User: The target is a toxin from Enterobacterales.

Target sequence: MYKLTERAAEDFAGIYDYTLLKFGEAQADHYTDALEAFFETLAGMPDMGRDYHAVPGVMRIEFQRHAIFYTVRDTDILIARILHQQMNHKRHLL

Starting binder: METAFERRIRDIVRFNIRQYRQGRIGYGDAFRAVFRGFKAARKAGDKELAEELAEILAELRAEHR

This is the structural model for those sequences.
Amino acid sequence: MYKLTERAAEDFAGIYDYTLLKFGEAQADHYTDALEAFFETLAGMPDMGRDYHAVPGVMRIEFQRHAIFYTVRDTDILIARILHQQMNHKRHLL
Amino acid sequence: METAFERRIRDIVRFNIRQYRQGRIGYGDAFRAVFRGFKAARKAGDKELAEELAEILAELRAEHR
């Protein structure tokens, strides 16, 4: 099970909006389906990612065009941000 | 006539929206619930439900902003 922060939800919505605009409904649905499925996989195997030492307690893993930043909690993971791989992640995490 | 599928989706979405408006869950949880319902409706080919949920999602995003 995974949860989204407010910022991660807006990141996700932006990904859907952008993909819809550039590639149409089928691709937007497909990519966001894959992303959600990956979040479920990650929730079941939280150690797949790496420590993101720039922000203590945050893990990072890459999925397709995005880097996923998350924290591990007792019963779930919390997705903190979903940032495009070409972004400067330090400047966008807060 | 509402199907069992449509009823289940609407119930989940309505519950989460109510919880959000009561301050019991945050925006992220409410967004996720509505968005998952929207995608499920699209996958089922249920255009009317998908449009309904898209409107709810737009309203939720506007309220948060």

Expert: All structures and changes in binding described here are predictions rather than measurements.

User: What do the binder substitutions N16E, G28S, F38L and H64R do?

Expert: Predicted affinity falls, so the starting design remains the incumbent, the best so far. Originally, F38 rests against target Y16 and H64 against target E6, while binder N16 and G28 make little contact. The variant cannot be placed reliably, leaving the cause open.

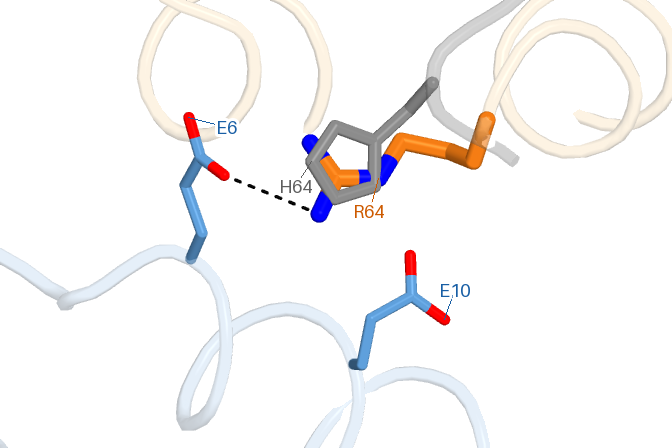
H64R near target E6 and E10, with the old side chain gray, the new orange and target residues blue. These views use one predicted model apiece and draw its polar contacts as dashes; the text counts only contacts that most of the models share.

User: What about Y27K?

Expert: It underperforms in silico. Y27 lies against target E6, A9 and E10, hydrogen-bonding to the last. Lysine's placement is uncertain, but a complementary charge apparently cannot replace the ring's packing.

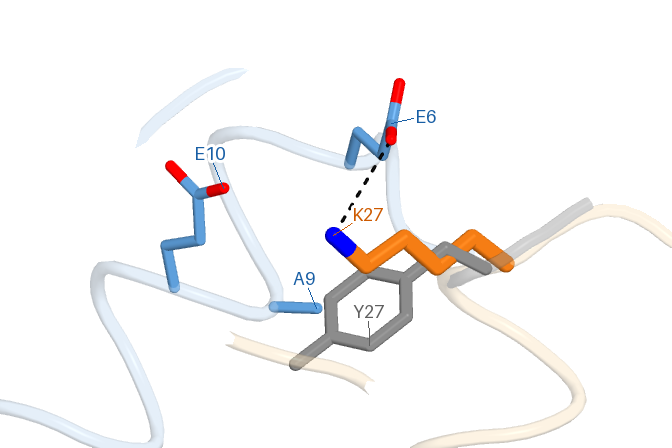
Y27K beside target E6, A9 and E10.

User: And F35I with K39H?

Expert: Predicted affinity falls sharply. F35 touches target F12, Y16 and T32, while K39 forms salt bridges with target D33 and E36. No dependable complex emerges, though a shorter, mostly neutral histidine would plausibly lose those bridges.

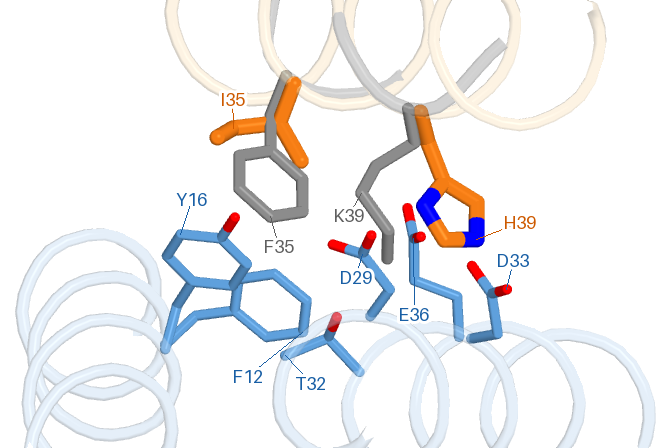
K39H and F35I overlaid on the incumbent's pose, with target F12, Y16, D33 and E36.

User: R61T alone?

Expert: This variant underperforms heavily in silico. R61, on helix 3, pairs with target D17. Threonine is short and uncharged, so losing that salt bridge is the likely cause, although the new arrangement is unresolved.

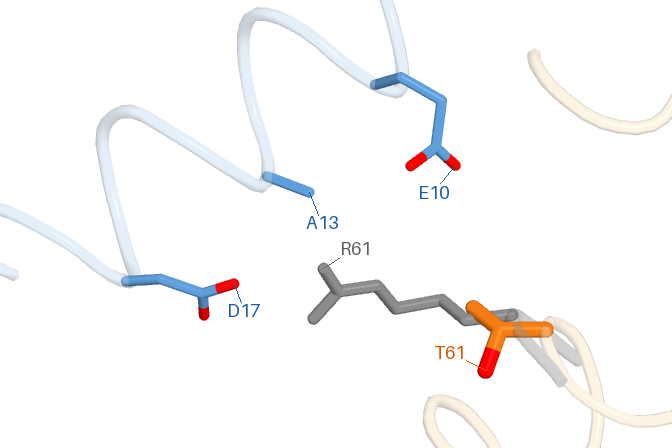
R61T overlaid on the incumbent's pose, near target E10, A13 and D17.

User: How do Y27M, F35N and R61Y fare?

Expert: Predicted affinity drops steeply. They remove the rings lying against target A9 and F12, and the charge facing target D17. Without a trustworthy structure, these losses cannot be weighed separately.

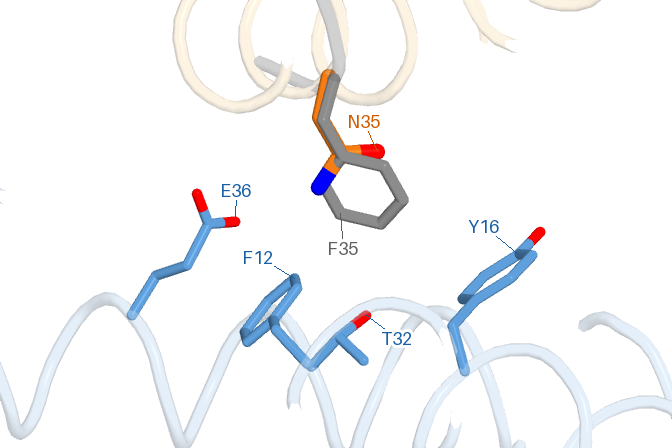
F35N overlaid on the incumbent's pose, near target F12, Y16 and T32.

User: F31Y, R32I and R61T?

Expert: The variant underperforms in silico. F31 contacts target A9, F12 and A13, and R32 meets target Y2 and E40; their replacements have no reliable placement. The contacts do not explain why the fall is smaller than with R61T alone.

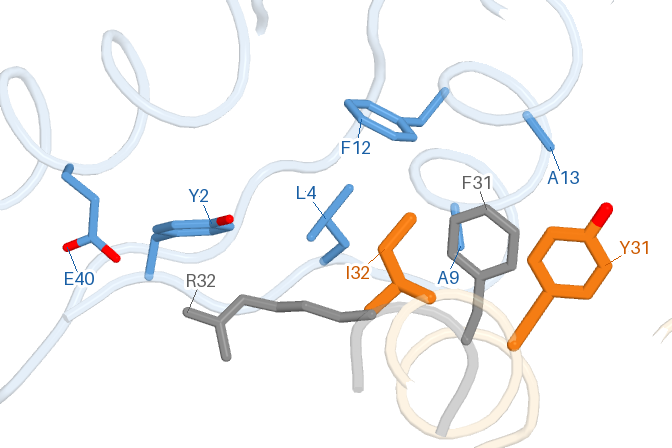
F31Y and R32I among target Y2, A9, F12, A13 and E40.

User: What happens with R36W and R61N?

Expert: There is a large fall in predicted affinity. The arginines that pair with target E40 and D17 both become neutral. Lost charge pairing is a reasonable inference, though the binding geometry is uncertain.

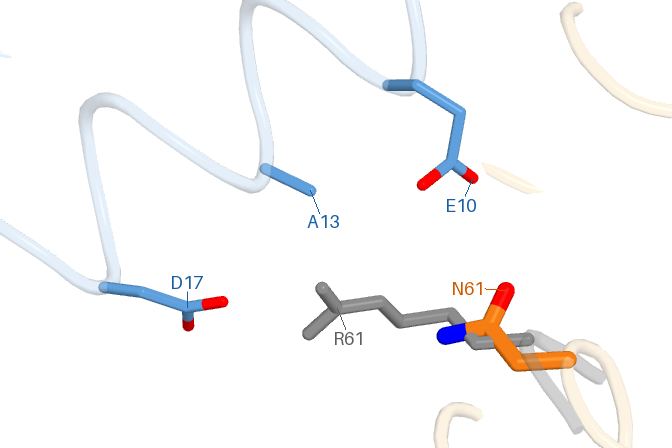
R61N overlaid on the incumbent's pose, near target E10, A13 and D17.

User: And K39R?

Expert: Predicted affinity rises sharply, making this the incumbent. Lysine bridges target D33 and E36 and hydrogen-bonds to target T32; arginine instead bridges target D29 and D33. Binder R32 also gains a hydrogen bond to the backbone of target Y2, and binder R36 settles against target E36. Arginine's broad charged group may fit this acidic patch better.

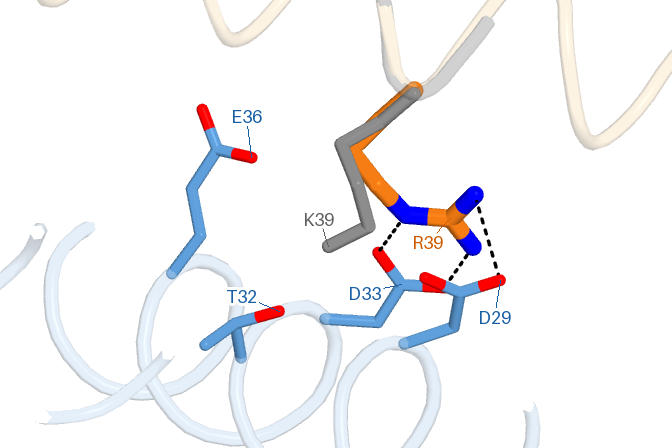
K39R facing target D29, T32, D33 and E36.

User: R32L, R39W and R42E?

Expert: Against the new incumbent, this underperforms greatly in silico, with no credible docking. The replaced arginines all pair with target acids. R42E also puts a negative charge where target E25 and D29 could repel it, but its share is not isolated.

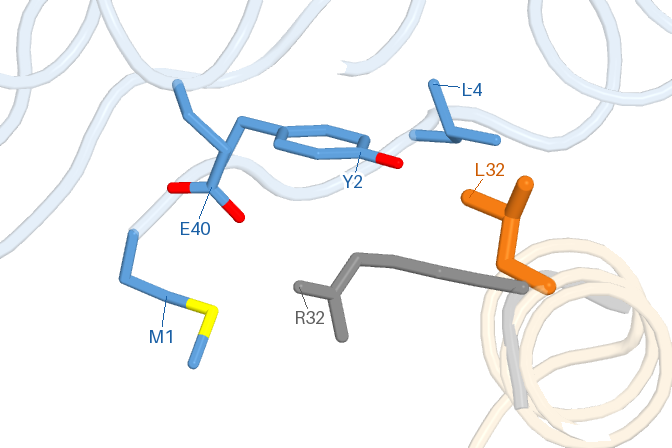
R32L overlaid on the incumbent's pose, near target Y2, L4 and E40.

User: What about G28P with R39K?

Expert: Predicted affinity falls. Proline sits against target L4, T5 and E6, where glycine only grazes the surface, but binder Y27 loses target E6 and binder F31 loses target A9. K39 gives up the salt bridge to target D29. Undoing the favorable K39R is probably costly.

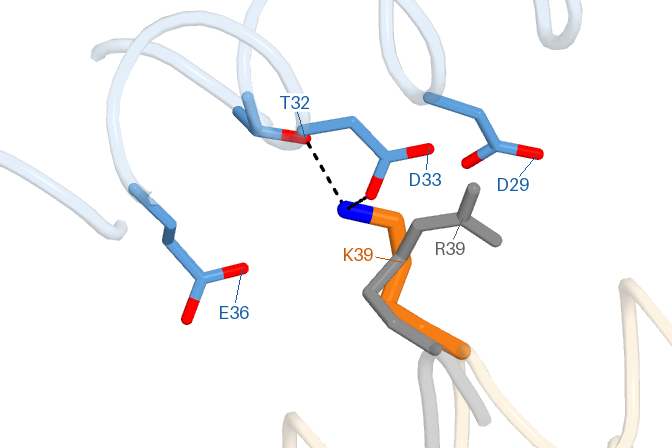
R39K facing target D29, T32, D33 and E36.

User: R36M and R42H?

Expert: The pair underperforms by a wide margin in silico. R36 bridges target E36 and E40, and R42 bridges target E25 and D29. The new contacts are unknown, but removing both charges together may cost too much.

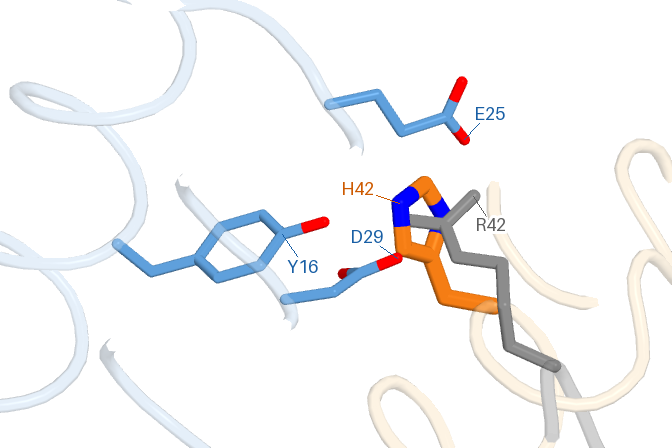
R42H near target Y16, E25 and D29.

User: How does G28P do with F38N?

Expert: It outperforms the incumbent in silico, and both substitutions carry forward. P28 nestles against target L4, T5, E6 and A9, while N38 gives up phenylalanine's contact with target Y16. Binder Y27, F31 and F35 also lose some packing. With binder R39 retained, proline's added surface may outweigh these losses, though F38N could contribute too.

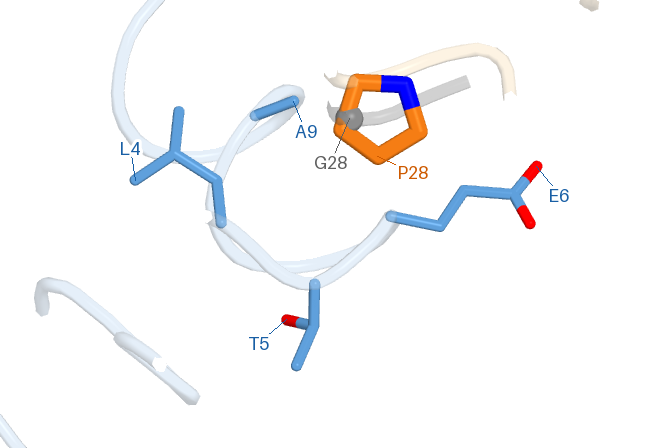
G28P beside target L4, T5, E6 and A9.

User: I9T, R32L and F35L?

Expert: Predicted affinity rises, and this variant becomes the incumbent. L32 trades arginine's contacts with target Y2 and E40 for hydrophobic packing against target L4 and F12, and removes a like charge near target K3. L35 still touches target F12 and Y16, while binder position 9 stays off the interface. Binder R39 gains target T32 but loses its bridge to target D29. A better nonpolar fit may explain the joint gain.

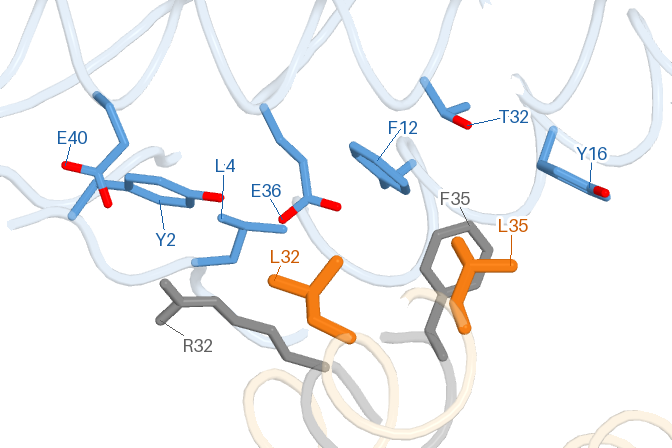
R32L and F35L among target Y2, L4, F12, Y16 and E40.

User: What of A4P, I17V, R42H and H64F?

Expert: The set outperforms in silico and is carried forward. F64 lies against target E6 and E10, which histidine only brushes. H42 replaces salt bridges to target E25 and D29 with hydrogen bonds and releases target Y16. Binder R39 now touches that tyrosine, and binder K43 pairs with target D33. Binder positions 4 and 17 make no lasting contact. No single substitution can take the credit.

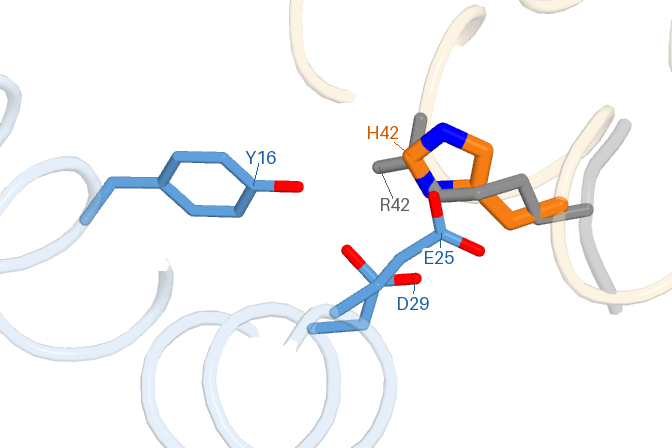
R42H beside target Y16, E25 and D29.

User: F15E and H42R?

Expert: Predicted affinity is essentially unchanged, so the incumbent stays. R42 regains its bridges to target E25 and D29, but binder R39 loses target Y16 and binder K43 loses target D33. Binder position 15 remains out of contact, so these exchanges may simply cancel.

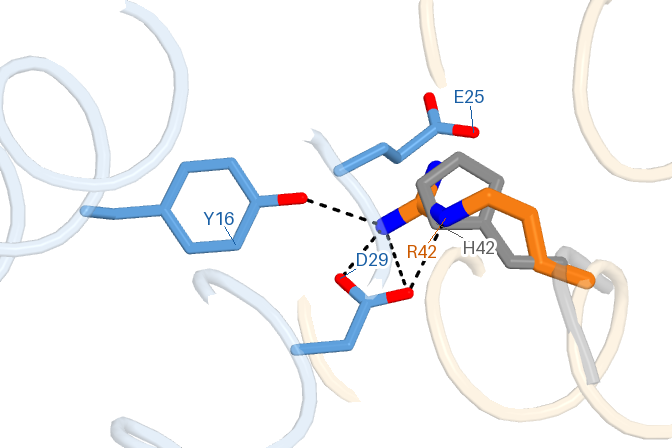
H42R beside target Y16, E25 and D29.

User: And L32V, R39Q, H42Y and F64H?

Expert: Predicted affinity falls a long way, and the complex is poorly defined. R39Q removes the charge paired with target D33 and E36, and H42Y adds bulk near target E25 and D29. The smaller V32 and H64 may also pack less well. Any of these could contribute.

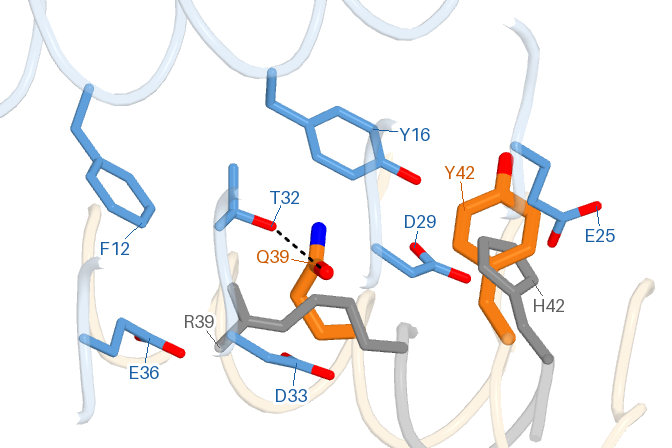
R39Q and H42Y overlaid on the incumbent's pose, near target Y16, E25, D29, D33 and E36.

User: Which design is best overall?

Expert: The one carrying A4P, I9T, I17V, G28P, R32L, F35L, F38N, K39R, R42H and H64F. Its predicted affinity is far above the start's, and its interface is confidently modelled.

Final binder: METPFERRTRDIVRFNVRQYRQGRIGYPDAFLAVLRGNRAAHKAGDKELAEELAEILAELRAEFR

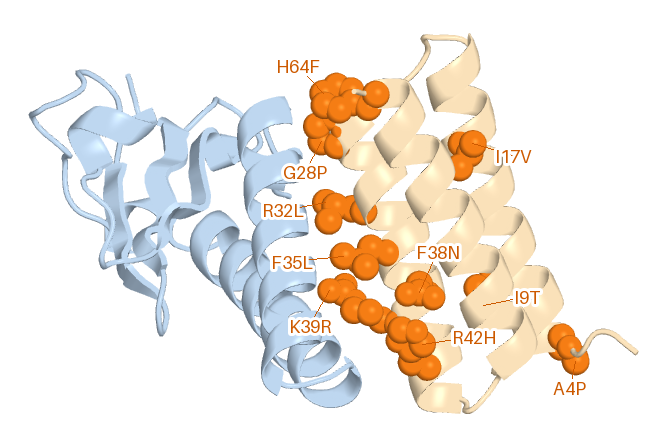
The final complex, with the target pale blue, the binder pale orange and substituted side chains as orange spheres.

User: What does this target want from a binder?

Expert: The predictions favor a helix 2 that is largely nonpolar at one end and positively charged toward the other. Binder Y27, P28, F31, L32 and L35 cover target L4, A9, F12, A13 and Y16, while binder R36, R39 and K43 meet target D33 and E36. Binder D29 pairs with target K3, and either histidine or arginine suits binder position 42. On helix 3, R61 pairs with target D17, and F64 covers target E6 and E10.

Single substitutions give the clearest support, for arginine at binder positions 39 and 61 and tyrosine over lysine at 27; the other preferences rest on combined changes or contacts alone. The predictions disfavor replacing R39 or R61 with neutral residues, or stripping several positive charges at once from the face that meets the target's acids.